Researcher: The target is a carbonic anhydrase from Actinomycetes, with this sequence: MKAEPPTSAEAAVSSEGSGQNTPLTGFEDLLAANSEYAASFAYSGFDGIAHAGIGVVTCMDSRIPPLEMLGLKPGDAKVLRSAGGRVTELTMTGLVLGVQLLGVRRIMVIPHTRCAMAAMTEDQLREKVELAAGKPAGYLPLNVVPDQLEALRRDVAAVREHPLIGNDVLVGGFMYDVDTGRLRQIS

The starting design is a 92-residue helical minibinder: MISLKELFRQIIPILEELLASDDIDEQRDLADEILDMADEYEKHIHELSSDEKHAFQMARAAILQAKAAIPNGKAKDFANYSIRLMRGVIDQ

Co-folded model of the target and the binder:
């Protein structure tokens, strides 16, 4: 019978609590879970190629599972995340690398319903951050998305027209419904 | 103090001069003029809406890509791309 791996609490109890070196702490539960994940790991030896040819830009929102919602597995796609699911300079660089070096031939830009970046003005969002932190946040770039469909249209166009993406790459805009899991193609 | 649309209306003619030029030194001077305008405008970026900040950043990145392509004689695709980004803002 295979021995059960220790729980995160058991792993934390067994760590060295004395001596000259301070043990690494605070993530014992996640490392214990990772030990179970690694024990049956099935993706060894993969290269960095997007084998389904997919590149995704979507929101950082924790309710979005980009691979699962598309029926994809590790190794299939490049996934880039940003607040509000926006195409930024950084995510555009990732898409160019995906297309030119990593096998991406189809790009999906996927904002979602009930997005915090679409729900508030920049002033309101800054105020909430300052209240929660107890410190000023005037220097923090807070990029709200008051019109998600217009932003999506402009972002898809920017990707389609980018000289380093090329016109043979398919680019689509989508909306993910966080309450039903449905994905609708908008453009 | 000028709006982002007005900044872009001032930049587009300079990008059009760059498109009309086959002289790499002239292209570089024009790109540098545009980037100087953008750098001065960036001092006021806190006055822009979030959509305007995003549009400014995307346009500035495209201009930098155009400048970086000048030594290889490949600036014109990026200059055209920059104009399309800016016109998308002006025309909304």
């Amino acid at each position: 019978m295979k021995a059960e791996p220790p729980t995160s609490a058991e792993a934390a109890v067994s760590s060295e609590g004395s001596g000259q070196n301070t043990p690494l702490t605070g993530f014992e539960d996640l490392l214990a879970a990772n030990s179970e994940y690694a024990a049956s790991f099935a993706y060894s030896g993969f290269d960095g190629i997007a084998h389904a040819g997919i590149g995704v830009v979507t929101c950082m929102d924790s309710r979005i599972p980009p691979l699962e919602m598309l029926g994809l597995k590790p190794g299939d796609a490049k996934v880039l995340r940003s607040a509000g699911g926006r195409v930024t300079e950084l995510t555009m660089t990732g898409l160019v690398l995906g297309v030119q070096l990593l096998g991406v031939r189809r790009i999906m830009v996927i904002p979602h319903t009930r997005c915090a970046m679409a729900a508030m003005t920049e002033d309101q969002l800054r105020e909430k951050v300052e209240l929660a932190a107890g410190k000023p946040a005037g220097y923090l770039p807070l990029n709200v998305v008051p019109d998600q469909l217009e932003a999506l249209r402009r972002d898809v166009a920017a990707v389609r027209e980018h000289p380093l993406i090329g016109n043979d790459v398919l680019v689509g805009g989508f909306m993910y419904d966080v309450d039903t899991g449905r994905l609708r193609q908008i453009s | 103090m000028i709006s982002l649309k007005e900044l872009f209306r001032q930049i587009i003619p300079i990008l059009e001069e760059l498109l009309a030029s086959d002289d790499i030194d002239e292209q570089r001077d024009l790109a540098d003029e545009i980037l100087d305008m953008a750098d001065e405008y960036e001092k006021h970026i806190h006055e822009l809406s979030s959509d305007e900040k995003h549009a400014f950043q995307m346009a500035r990145a495209a201009i930098l890509q155009a400048k970086a392509a000048i030594p290889n004689g490949k600036a014109k695709d990026f200059a055209n791309y920059s104009i399309r980004l800016m016109r998308g803002v002006i025309d909304q």

Where does it sit?

Modeller: Its third helix meets the target's Arg86 to Glu89, Glu122 and the loop around Asn143. Its fourth lies along the target from Arg154 to Leu164. These structures and outcomes are all computed, with no binder made or assayed.

Researcher: What happens to the binder with tyrosine in place of His54, alanine in place of Leu85 and isoleucine in place of Gln92?

Modeller: This mutant is expected to be a far weaker binder than the starting design, our incumbent. Originally, His54 hydrogen-bonds to target Arg86 and the Val87 backbone, Leu85 rests against target Ala158, and Gln92 hydrogen-bonds to target Arg154. The mutant cannot be placed reliably, and disturbing any of these could be responsible.

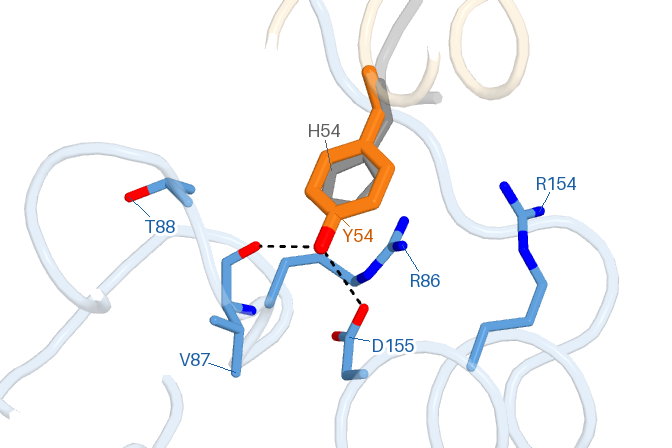
Tyrosine (orange) in place of His54 (gray), with target residues (blue) including Arg86, Val87 and Asp155. These views use one predicted model apiece and draw its polar contacts as dashes; only those that persist from model to model count as bonds in the text.

Researcher: And histidine in place of Ser50, with tryptophan in place of Asp51?

Modeller: Far inferior by the score. In helix 3, Ser50 hydrogen-bonds to the target's Glu122 and its Leu142 and Val144 backbone, while Asp51 forms a salt bridge with target Arg86. No dependable pose emerges, but rings may be too bulky here.

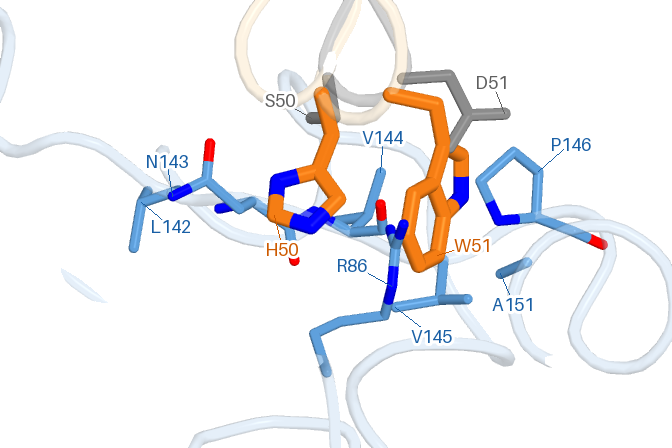
Histidine in place of Ser50 and tryptophan in place of Asp51, overlaid on the incumbent's pose near target Arg86 and Val144.

Researcher: What about phenylalanine in place of Ser50 and tyrosine in place of Asp51?

Modeller: A much weaker binder is expected, with its placement uncertain. Phenylalanine lacks serine's hydroxyl and tyrosine lacks aspartate's charge, so the same polar contacts probably suffer.

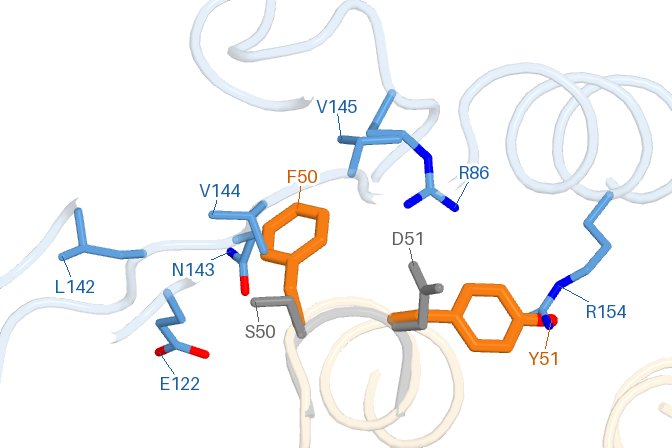
Phenylalanine in place of Ser50 and tyrosine in place of Asp51, overlaid on the incumbent's pose near target Arg86 and Glu122.

Researcher: How about leucine in place of Ala61, phenylalanine in place of Tyr81 and isoleucine in place of Val89?

Modeller: By the score it is far inferior, and its pose is unresolved. In the incumbent, Ala61 meets target Glu89 and Val89 grazes target Arg154. Tyr81, in helix 4, lies against target Glu161, His162 and Pro163 and hydrogen-bonds to the Ala158 backbone. Losing its hydroxyl could matter, as could crowding at position 61.

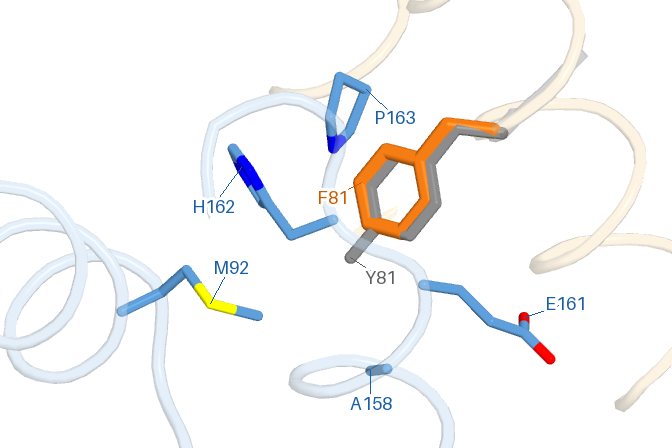
Phenylalanine in place of Tyr81, with target Ala158, His162 and Pro163.

Researcher: Take methionine in place of Ala38, glutamate in place of Asp51 and arginine in place of Lys53.

Modeller: That is expected to be a stronger binder and becomes the incumbent. Glu51 keeps the salt bridge to target Arg86, though contact with target Pro146 goes. Arg53 keeps the bridge to target Glu122, adds a hydrogen bond to target Asn143, and avoids lysine's close approach to the positive target Arg126. This plausibly helps, but no substitution is isolated. Met38 has no lasting target contact.

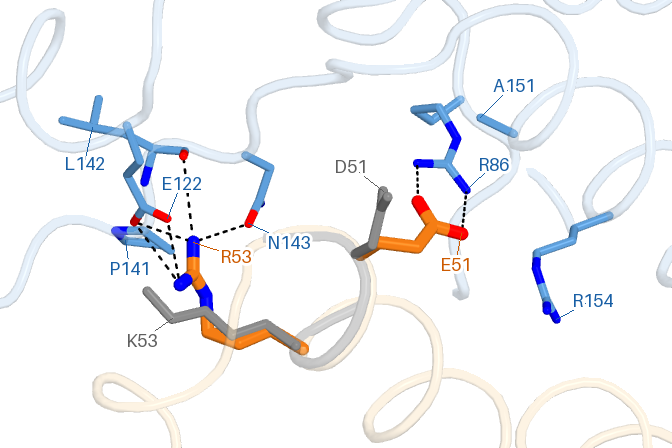
Glutamate in place of Asp51 and arginine in place of Lys53, with target Arg86, Glu122 and Asn143.

Researcher: What of lysine in place of Glu47 and proline in place of Gly88?

Modeller: The mutant is superior by the score, so both carry forward. The contacts don't explain why: position 47 stays off the target, and position 88 trades a backbone hydrogen bond to target Arg154 for a glancing touch.

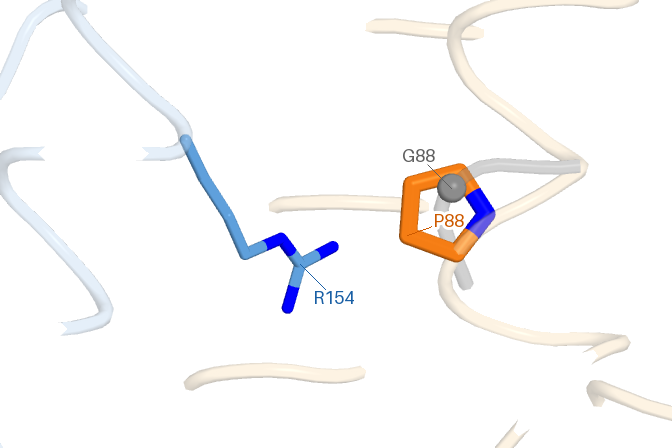
Proline in place of Gly88, with target Arg154.

Researcher: And arginine in place of Glu26, aspartate in place of Ala55 and serine in place of Gln65?

Modeller: Expected to be a stronger binder, this becomes the incumbent. Where alanine had no steady partner, Asp55 in helix 3 forms a salt bridge with target Arg154. Ser50 regains hydrogen bonds to target Glu122 and Leu142, and binder Phe78 gains contact with target His162. These gains may outweigh losing Gln65's hydrogen bond to that histidine. Position 26 remains outside the interface.

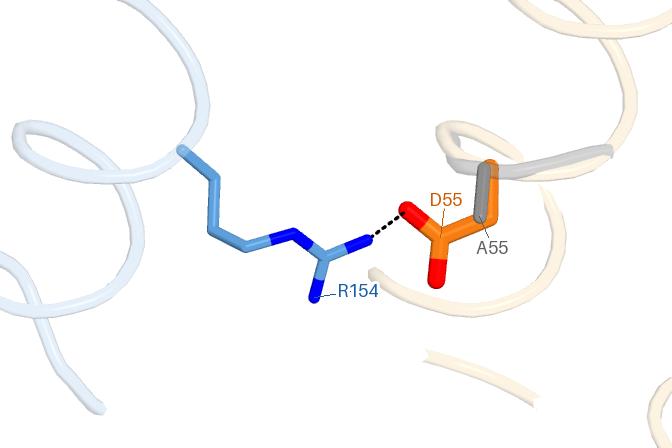
Aspartate in place of Ala55, with target Arg154.

Researcher: How about glutamate in place of Ser50, methionine in place of Phe78 and phenylalanine in place of Tyr81?

Modeller: It is far inferior by the score and has no trustworthy pose. Glutamate might crowd serine's niche and repel target Glu122. The mutant also gives up Tyr81's hydroxyl and the Phe78 ring that covers target His162, Pro163 and Leu164.

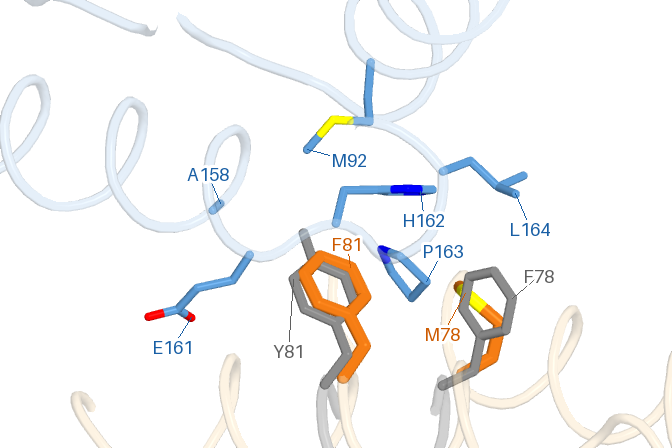
Phenylalanine in place of Tyr81 and methionine in place of Phe78, with target Ala158, Pro163 and Leu164.

Researcher: Consider threonine in place of Glu51, tyrosine in place of Ala61 and arginine in place of Tyr81.

Modeller: This one is expected to be a far weaker binder. Its position on the target is unclear, but possible causes are losing the charge paired with target Arg86, adding bulk beside target Glu89, and removing the ring against target Pro163.

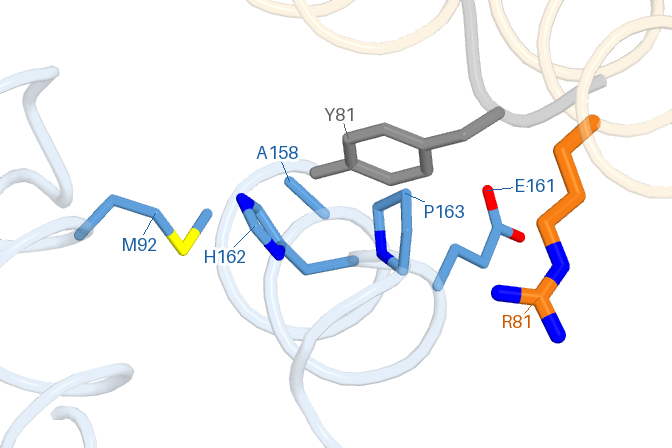
Arginine in place of Tyr81, with target Ala158, Glu161 and Pro163.

Researcher: What about glutamine in place of Ser49 and valine in place of Leu85?

Modeller: Inferior by the score. Loop position 49 loses a faint contact with target Glu122. Valine only brushes target Arg154, apparently too short to reach target Ala158 as leucine does.

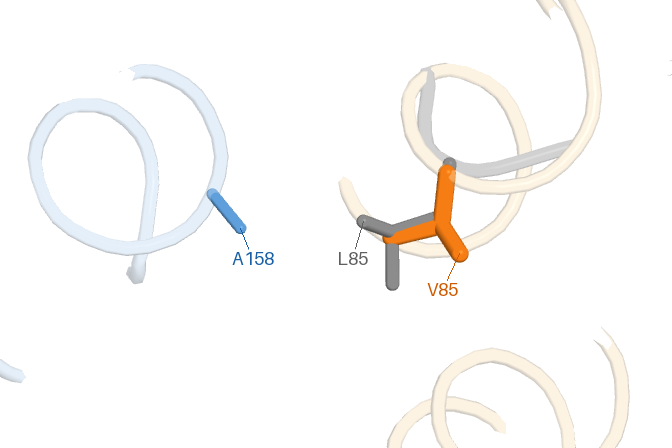
Valine in place of Leu85, with target Ala158.

Researcher: And glycine in place of Gln57, tyrosine in place of Asp77 and lysine in place of Arg84?

Modeller: A weaker binder is expected. Lys84 touches target Glu161 without arginine's salt bridge, while positions 57 and 77 keep their contacts. Binder His46 gains contact with target Tyr139, but Phe78 and Tyr81 lose packing against target His162 and Ala158, respectively. Helix 4 may sit less snugly, and glycine may destabilize helix 3.

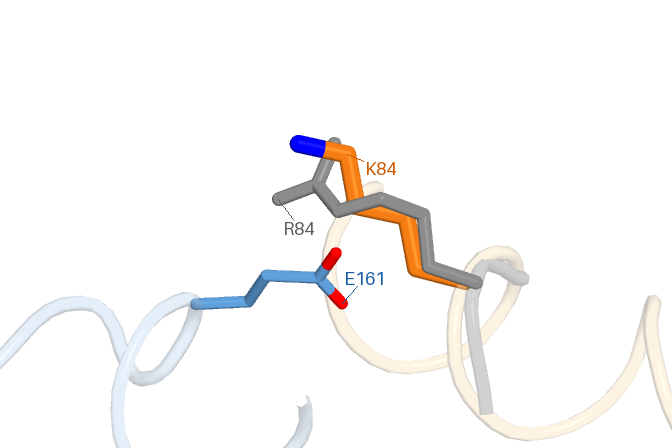
Lysine in place of Arg84, with target Glu161.

Researcher: Take valine in place of Ile12, isoleucine in place of Leu19 and glutamate in place of Asp39.

Modeller: The mutant is about level by the score, so the incumbent stays. These conservative substitutions in helices 1 and 2 involve no persistent target contact, before or after.

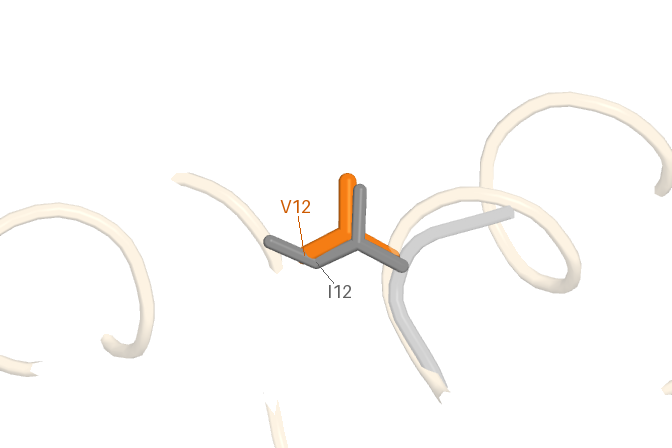
Valine in place of Ile12, with no target residue near enough to draw.

Researcher: What of leucine in place of Asp55, leucine in place of Phe78 and valine in place of Arg84?

Modeller: That is expected to be a much weaker binder. Leu55 and Val84 still touch target Arg154 and Glu161, respectively, but cannot form salt bridges. Of phenylalanine's three target partners, Leu78 keeps only Pro163, and Tyr81 loses packing against target Ala158. Hydrophobic contact seems a poor replacement for charge pairing here.

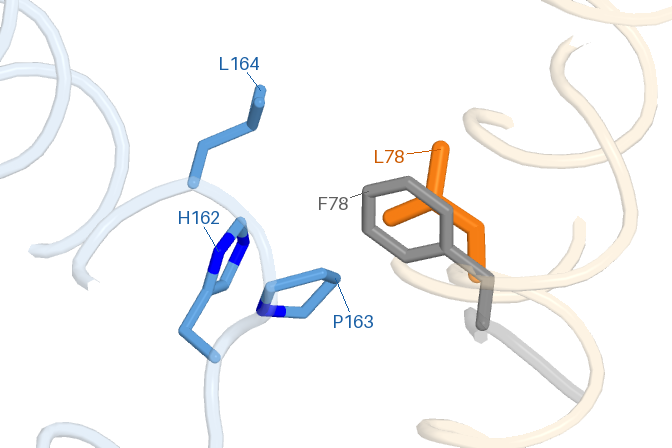
Leucine in place of Phe78, with target His162, Pro163 and Leu164.

Researcher: How about threonine in place of Ser50, glutamate in place of Asp55 and asparagine in place of Gln57?

Modeller: By the score, far inferior. Thr50 keeps the hydrogen bond to target Val144 but loses those to Glu122 and Leu142, perhaps because of its extra methyl. Glu55 still bridges to target Arg154, which gains a hydrogen bond to binder Leu85's backbone, and position 57 still skims target Glu89. That suggests position 50 without proving it responsible.

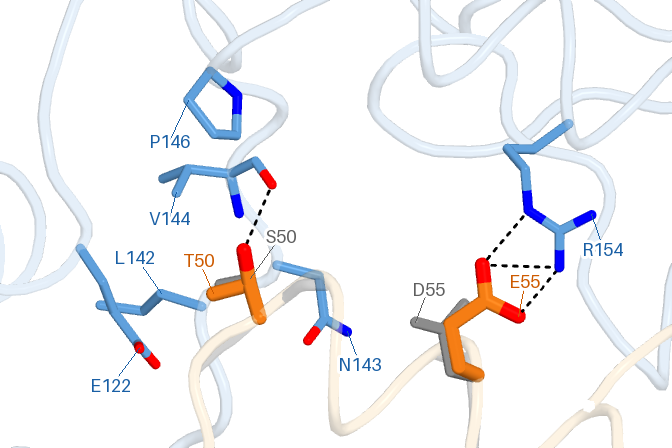
Threonine in place of Ser50 and glutamate in place of Asp55, with target Glu122, Val144 and Arg154.

Researcher: And lysine in place of Arg53, glutamate in place of Asn80 and glycine in place of Pro88?

Modeller: A far weaker binder is expected. Lys53 retains the bridge to target Glu122, but loses the hydrogen bond to target Asn143 and approaches target Arg126, which probably repels it. Position 80 stays off the target, and Gly88 grazes target Arg154 as proline does, though either substitution could contribute.

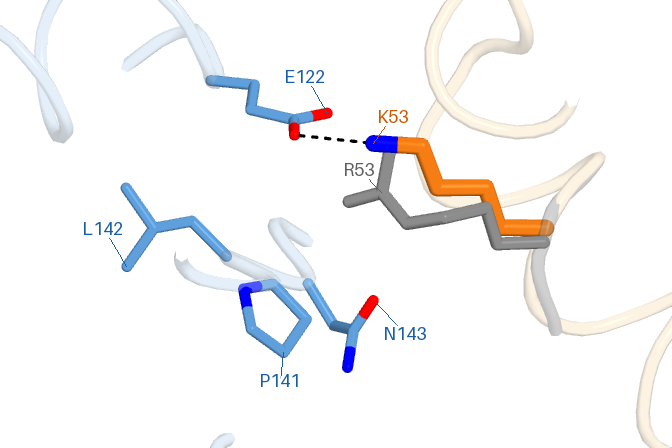
Lysine in place of Arg53, with target Glu122 and Asn143.

Researcher: What about aspartate in place of Glu51, glutamine in place of Asp55 and asparagine in place of Met58?

Modeller: This mutant is far inferior by the score. Asp51 meets target Pro146 without bridging to Arg86, and neutral Gln55 hardly reaches target Arg154. Asn58 exchanges methionine's packing against target Thr88 for a hydrogen bond to the target's Val87 backbone. Losing both bridges probably hurts, although aspartate does bridge from position 51 in the starting design.

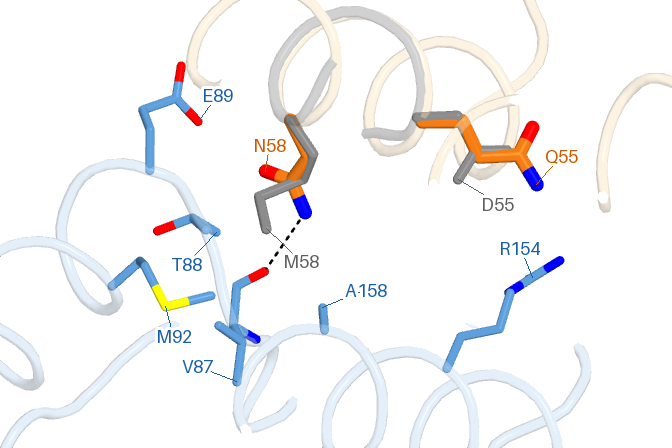
Asparagine in place of Met58 and glutamine in place of Asp55, with target Val87, Thr88 and Arg154.

Researcher: Which design is best overall?

Modeller: The incumbent, carrying Arg26, Met38, Lys47, Glu51, Arg53, Asp55, Ser65 and Pro88. It has a confidently modelled interface and is expected to be a far stronger binder than the start: MISLKELFRQIIPILEELLASDDIDRQRDLADEILDMMDEYEKHIHKLSSEERHDFQMARAAILSAKAAIPNGKAKDFANYSIRLMRPVIDQ

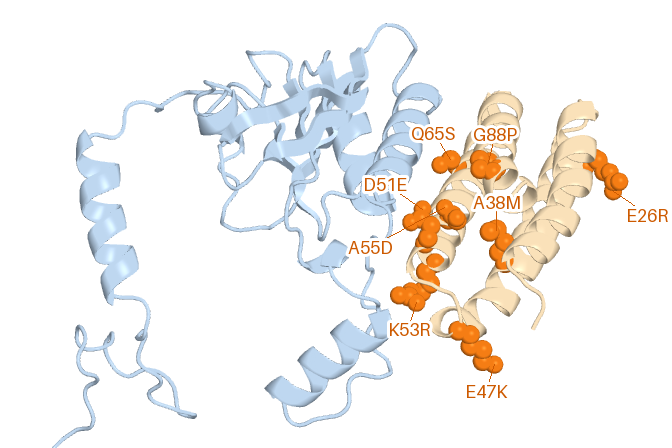
The whole final complex, with the target pale blue, the binder pale orange and substituted side chains as orange spheres.

Researcher: So what does this target want from a binder?

Modeller: Along helix 3, the predictions favor matched charges: Glu51 for target Arg86, Arg53 for target Glu122 and Asn143, and Asp55 for target Arg154. Ser50 offers a small hydroxyl side chain to the target's loop backbone, His54 hydrogen-bonds to target Arg86 and Asp155, and Met58 covers target Thr88.

Along helix 4, they favor aromatic Phe78 and Tyr81 around target Pro163, the tyrosine hydroxyl and Leu85 at target Ala158, and Arg84 opposite target Glu161.

Since the substitutions come in groups, each preference is an inference. With that caution, the predictions argue against enlarging binder positions 50 or 61, trimming helix 4's packing residues, neutralizing the salt bridges, or using lysine for either bridging arginine.